# Tuning a minibinder against a TipAS domain

The target is a bacterial TipAS antibiotic-recognition domain-containing protein.

Target sequence: MEKAGIFEGFTPEEEEYYSKEAERLYDPETVRESNRKWKSYRAIEQKRILAEGKAVYLDMIAAMPKGAGSPEVQAIVGRWRANMSHFWTPRLEQLVPLAENYGADPRFKSNFDAMSPGLAEFMGESVRIYVEKLKG

Starting binder: SPMTLADFIFKLMDYVNEQYPKAKEAAQSEEGSDEAEKMADTLFAVLQRLQALANILMATGSEGEEIDEELIEEIKEILEDIEEDQ

A model of the two together, with the target as the first chain:
């Protein structure tokens, strides 16, 4: 029985990507694990993590004119990834779809537009470049 | 249909995004105070935790999961702790 149609028109790389995401669609424990990890930090560490998360986005907004491929923006993407790992450590293949969804999902986009117009799309572009460099 | 965990998280994010500019504006007024600036900092800290949860739900495909009462209370507890620590 074929599953043709849901991946029609995708490149082999895109098809492999979506197949991996489908396999992860039913992992309900990840939020609970994130909560347990968060509770394991001391209050001072939690404050530092939240403050760095804010700084990542403020620094990214300030760096947008330099371009997504600039060394400055790419370093901030590294900080974004490192800071996210305190909540949950995404696999490398999850980073691009996650960041591109910031601009594609209206609920995410409204959140990022509240910080700065265009930030959602810029995050997606910046993370794509970051991951391409790591694949090298 | 029942509210999903993702619906809950994004509804809270929408509320925080509505209140944050108001808190920043209040902090900048002539009658602005440390209380208004502290509120703005608290809202942004809460937002960071909510974004992290939203990232998980979207990346793992859990956005369609129905609300679990215990999980909601756990998330509320974490958010309340963040509010108190600011």
């Amino acid at each position: 029985m074929e599953k043709a149609g849901i991946f029609e028109g995708f490149t082999p790389e895109e098809e492999e990507y979506y197949s991996k995401e489908a396999e992860r669609l039913y992992d309900p424990e990840t939020v609970r694990e994130s909560n347990r990890k968060w509770k394991s930090y001391r209050a001072i560490e939690q404050k530092r993590i939240l403050a760095e998360g804010k700084a990542v986005y403020l620094d990214m907004i300030a760096a947008m004119p330099k371009g997504a491929g600039s060394p400055e923006v790419q370093a901030i993407v590294g900080r974004w990834r490192a800071n996210m790992s305190h909540f949950w450590t995404p696999r490398l293949e999850q980073l691009v779809p996650l960041a591109e969804n910031y601009g594609a999902d209206p609920r995410f986009k409204s959140n990022f537009d509240a910080m700065s117009p265009g930030l959602a799309e810029f995050m997606g572009e910046s993370v794509r470049i970051y991951v391409e460099k790591l694949k090298g | 249909s029942p509210m999903t965990l993702a619906d809950f998280i994004f509804k809270l994010m929408d509320y925080v995004n509505e209140q944050y500019p108001k808190a920043k504006e209040a902090a900048q007024s002539e009658e602005g105070s440390d209380e208004a600036e502290k509120m703005a900092d608290t809202l942004f800290a809460v937002l960071q935790r909510l974004q992290a949860l939203a990232n998980i739900l979207m990346a793992t495909g859990s956005e369609g999961e129905e609300i679990d009462e215990e999980l909601i209370e756990e998330i509320k507890e974490i958010l309340e702790d963040i509010e108190e620590d600011q």

All structures and binding outcomes here are computed predictions, not measurements.

## 1. Positions 49 and 61

Is mutating R to I at position 49 and G to V at position 61 a gain or a loss? Seemingly a wash in predicted binding, so the starting binder remains the incumbent. In helix 2, I49 gives up arginine's hydrogen bonds to target S34 and N35 but keeps target W38 and F87 and adds L50, which may compensate. Loop residue V61 only grazes the target.

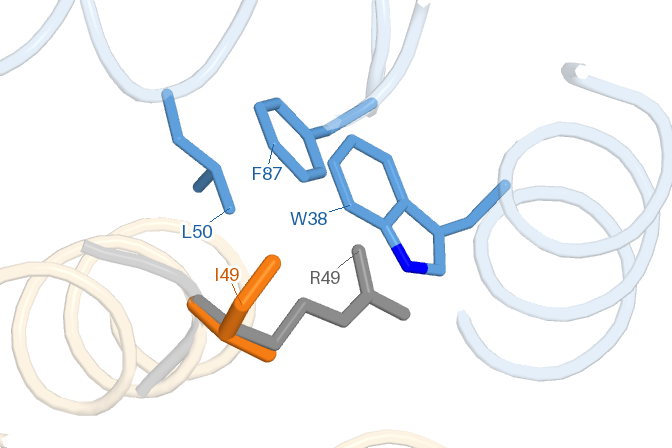
R to I at position 49 by target W38, L50 and F87, with the old side chain gray (overlaid on the new pose), the new orange and the target blue. Only one of the repeated predictions is pictured each time, with dashes for its possible hydrogen bonds; the text counts only contacts that most of the models share.

## 2. Positions 44 and 57

Does F to V at position 44, with L to F at position 57, tighten binding? No, predicted binding is weaker. Both sit in helix 2. Residue 57 meets target V31 either way, but V44 keeps only target K54 and loses M115, suggesting that valine is too short.

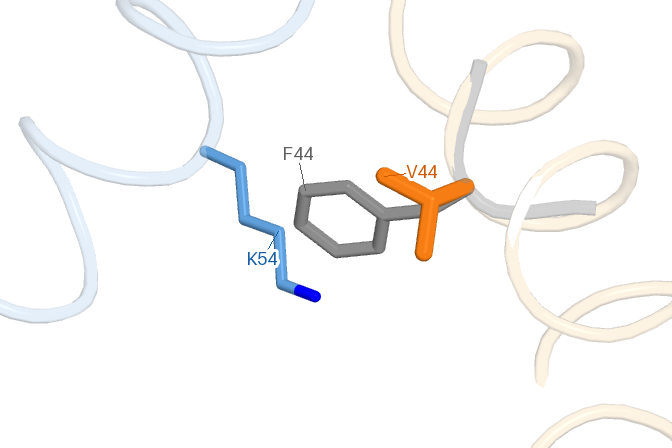
F to V at position 44, overlaid beside target K54.

## 3. Positions 55 and 85

Do N to D at position 55 and D to A at position 85 leave affinity intact? No, predicted affinity drops. In helix 2, D55 retains the hydrogen bond to target Y102 and adds contact with W88. In helix 3, residue 85 loses its backbone hydrogen bond to target K47. The pose shifts, and neither mutation can be singled out.

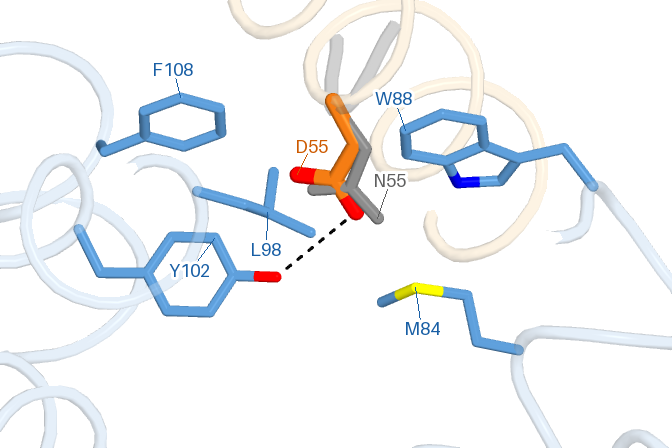
N to D at position 55, overlaid among target W88, L98 and Y102.

## 4. Positions 45 and 77

Is binding better after A to V at position 45 and E to Q at position 77? It is predicted to be worse. V45 in helix 2 settles against target L50, which alanine only brushes. Neutral Q77 in helix 3 forfeits the salt bridge to target K39, a possible cost.

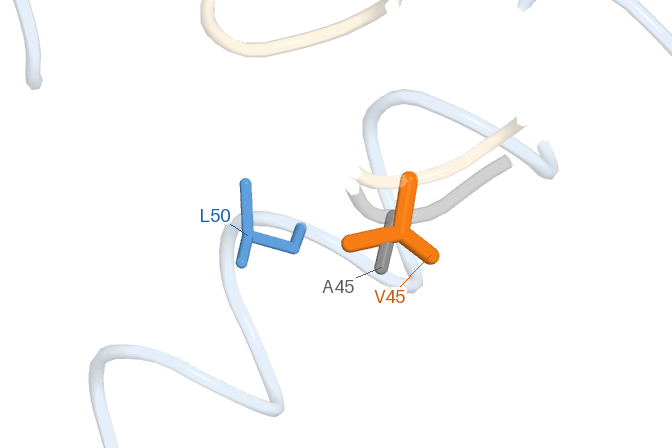
A to V at position 45 beside target L50.

## 5. Positions 49 and 74

Will R to N at position 49 and E to Y at position 74 improve, impair or maintain binding? They likely impair it severely. The model cannot place this variant reliably, so its contacts are unknown. The mutations remove both side chains that hydrogen-bond to target N35, along with the charge that helix 3's E74 offers target K39.

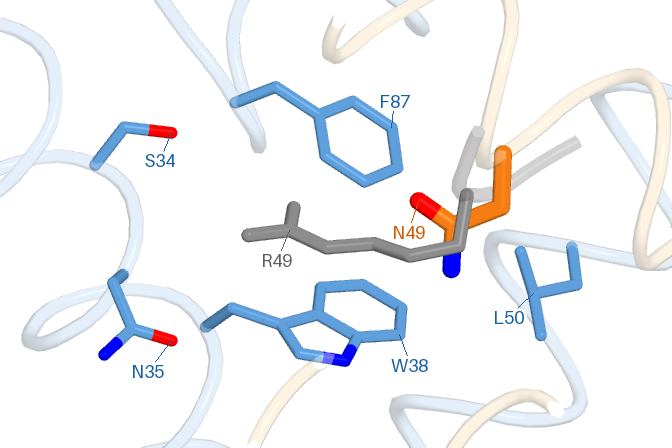
R to N at position 49, with target S34, N35, W38 and F87.

## 6. Positions 47, 74 and 82

Are L to S at position 47, E to D at position 74 and I to P at position 82 a gain or a loss? Seemingly neither, by prediction, and the incumbent stays. Despite a shifted pose, D74 still engages target N35 and K39, so a shorter acid appears adequate. S47 in helix 2 hydrogen-bonds to target N111, while P82 in helix 3 trades target W38 and L50 for A43, Q46 and K47.

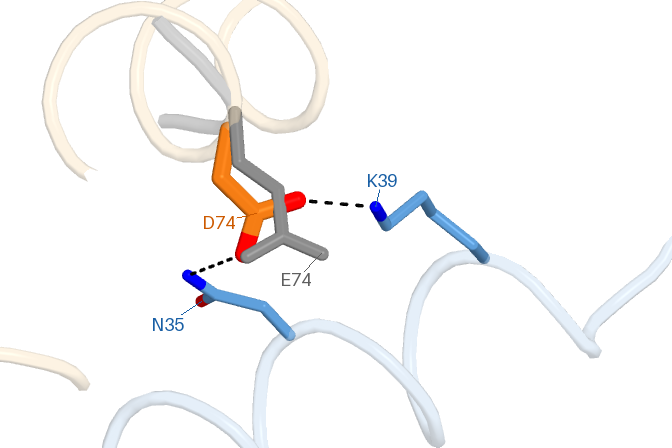
E to D at position 74 beside target N35 and K39.

## 7. Positions 74 and 77

Does the binder hold more tightly with E to Q at position 74 and E to Y at position 77? No, predicted binding is far weaker. Q74 leaves target N35 and K39 for R32, and Y77 merely rests against target K39. Both salt bridges to that lysine vanish, suggesting that helix 3 needs negative charge here.

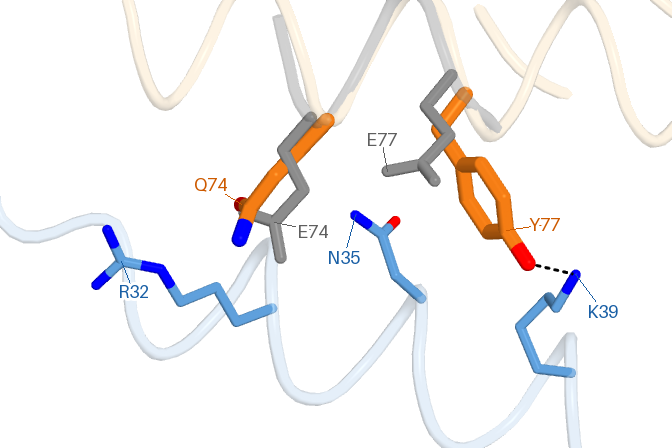
E to Q at position 74 and E to Y at position 77, overlaid near target R32, N35 and K39.

## 8. Positions 44 and 45

Is affinity intact after F to L at position 44 and A to V at position 45? No, computed affinity falls steeply. V45 again reaches target L50, but L44 loses target M115 and the pose moves. The aromatic ring may matter, although V45 has now appeared in two weaker variants too.

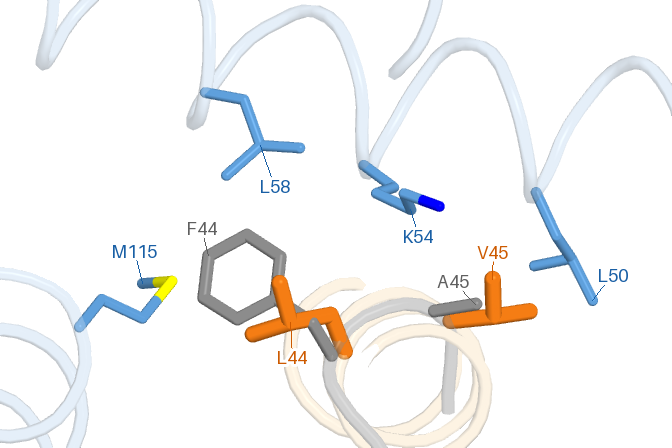
F to L at position 44 and A to V at position 45, overlaid near target L50, K54 and M115.

## 9. Positions 5 and 17

Is binding better with L to W at position 5 and N to A at position 17? It is predicted to be much worse. Both lie in helix 1. W5 gains target Y26, but A17 loses the hydrogen bond to target N111 and the contact with A114. That missing anchor, or tryptophan's bulk, could explain the altered pose.

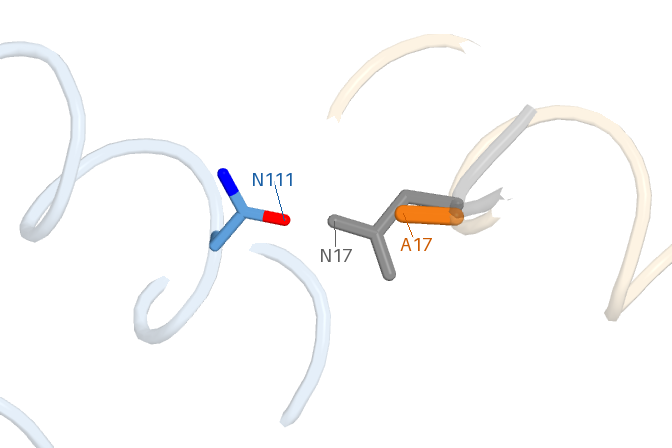
N to A at position 17, overlaid beside target N111.

## 10. Positions 47 and 55

Should L to F at position 47 and N to D at position 55 improve, impair or maintain binding? They likely improve it, and this variant becomes the incumbent. Where leucine only skims target N111, the larger F47 lies against both N111 and M115. D55 repeats its contacts from variant 3, which fared worse, so the partner mutation probably matters. Binder Q48 also gains hydrogen bonds to the target backbone.

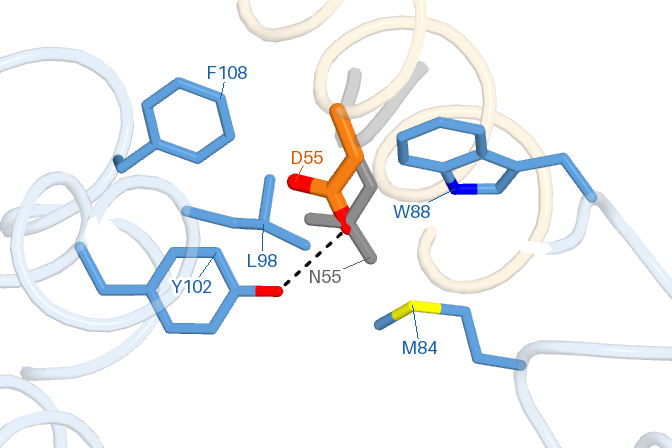
N to D at position 55 among target W88, L98 and Y102.

## 11. Positions 41 and 59

Is D to W at position 41, with A to I at position 59, a gain or a loss? Seemingly a loss in predicted binding. In helix 2, I59 extends beyond target W88 to Q94 and L98. W41 touches target A51 and K54 but sacrifices the salt bridge to that lysine, perhaps outweighing the added packing.

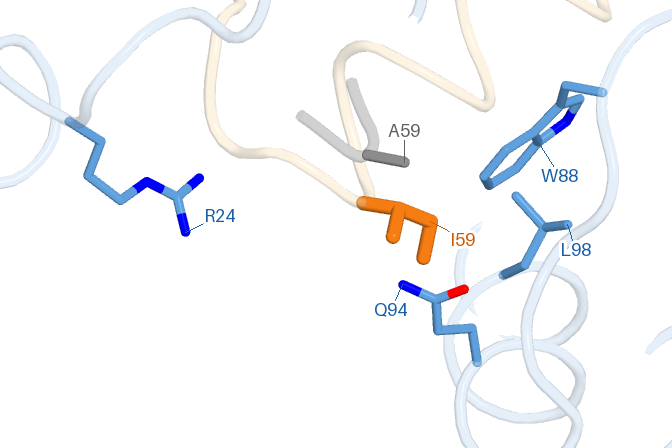
A to I at position 59 near target W88, Q94 and L98.

## 12. Positions 17 and 65

Do N to T at position 17 and E to M at position 65 make a tighter binder? Yes, it is predicted to bind more tightly and takes over as incumbent. T17 preserves the hydrogen bond to target N111 and adds M115. In the loop, glutamate hardly reaches target Y26, whereas the greasier M65 nestles against Y26 and P28. The pose also shifts, and either mutation could be responsible.

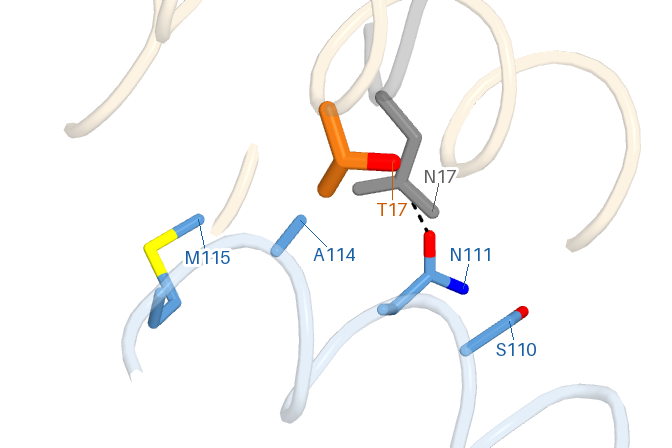
N to T at position 17 near target N111 and M115.

## 13. Positions 57 and 65

Does affinity survive L to E at position 57 and M to L at position 65? No, modelled affinity declines. Residue 57 only grazes target V31 before and after. L65 loses target Y26 and P28 as the pose changes, hinting that methionine's reach is useful.

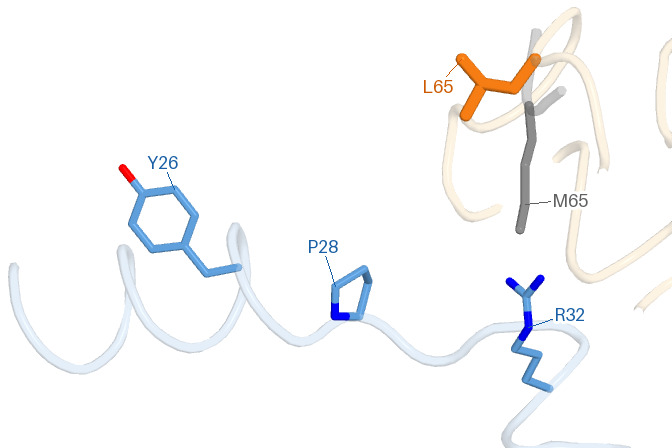
M to L at position 65, with target Y26, P28 and R32.

## 14. Positions 49 and 85

Is binding better after R to G at position 49 and D to Q at position 85? No, the prediction is worse. Q85 adds hydrogen bonds to target Q46 and K47, but G49 loses target S34 and N35. Unlike isoleucine earlier, glycine offers no packing in exchange, and it may loosen helix 2.

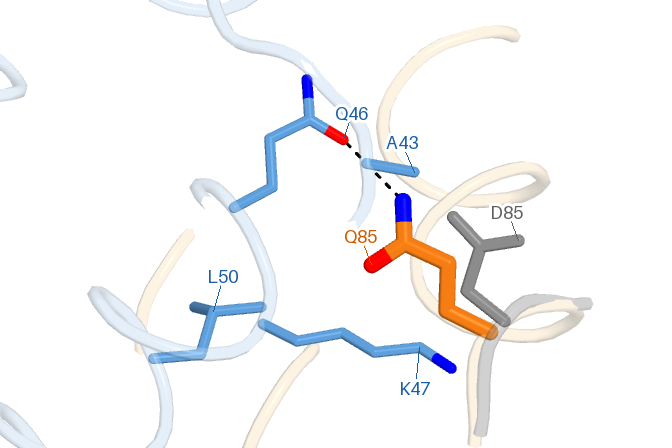
D to Q at position 85 near target Q46 and K47.

## 15. Positions 58, 59 and 62

Will M to K at position 58, A to M at position 59 and S to N at position 62 improve, impair or maintain binding? They likely improve it, giving a new incumbent. At the end of helix 2, K58 keeps target F108 and adds a hydrogen bond to N101 and a salt bridge to D105, despite the nearby positive R107. M59 spreads from target W88 onto nonpolar P97 and L98. Loop residue N62 retains the bond to target D27's backbone and adds Y26. Any of these could contribute.

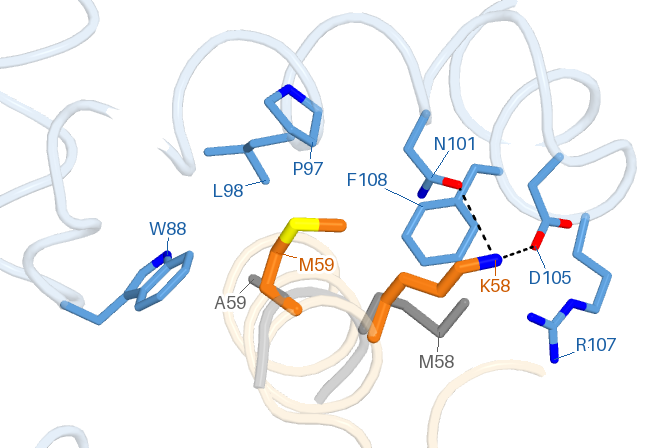
M to K at position 58 and A to M at position 59 among target W88, P97, L98, N101, D105 and F108.

## 16. Positions 43, 82 and 85

Are L to A at position 43, I to V at position 82 and D to A at position 85 a gain or a loss? Seemingly a large loss in predicted binding. Residue 43 in helix 2 has no lasting target contact either way, V82 keeps target W38 and L50, and A85 rests on target K47. These contacts do not explain the drop, though binder K58 loses its bond to target N101.

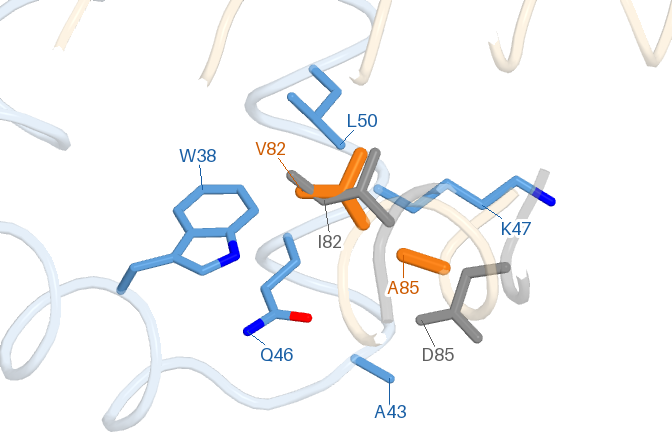
I to V at position 82 and D to A at position 85 near target W38, K47 and L50.

## What this target wants

Variant 15 is the best overall, carrying forward the mutations from variants 10 and 12. It is predicted to bind far better than the start.

Final binder: SPMTLADFIFKLMDYVTEQYPKAKEAAQSEEGSDEAEKMADTLFAVFQRLQALADILKMTGNEGMEIDEELIEEIKEILEDIEEDQ

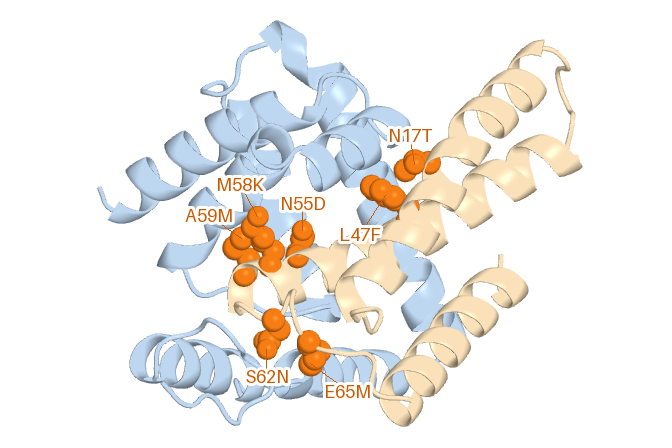
The final complex, with the target pale blue, the binder pale orange and mutated side chains as orange spheres.

Since mutations always came in groups, individual preferences are inferences. The predictions favor aromatics at binder positions 44 and 47 against target M115, and a small hydrogen-bonding residue at 17 for target N111. They favor long, flexible hydrophobes at 59, facing target W88, P97 and L98, and at 65, facing target Y26 and P28. Binder D55 and N62 supply hydrogen bonds to target Y102 and the D27 backbone.

The favored charges complement the target: acids at binder positions 74 and 77 for K39, an acid at 41 for K54, and lysine at 58 for D105. Position 49 seems to need either arginine's hydrogen bonds or isoleucine's packing.

The predictions argue against neutralizing those acids, shrinking F44 or M65, and putting glycine or asparagine at 49. Alanine at 17 or 85 and valine at 45 appear only in variants with weaker predicted binding.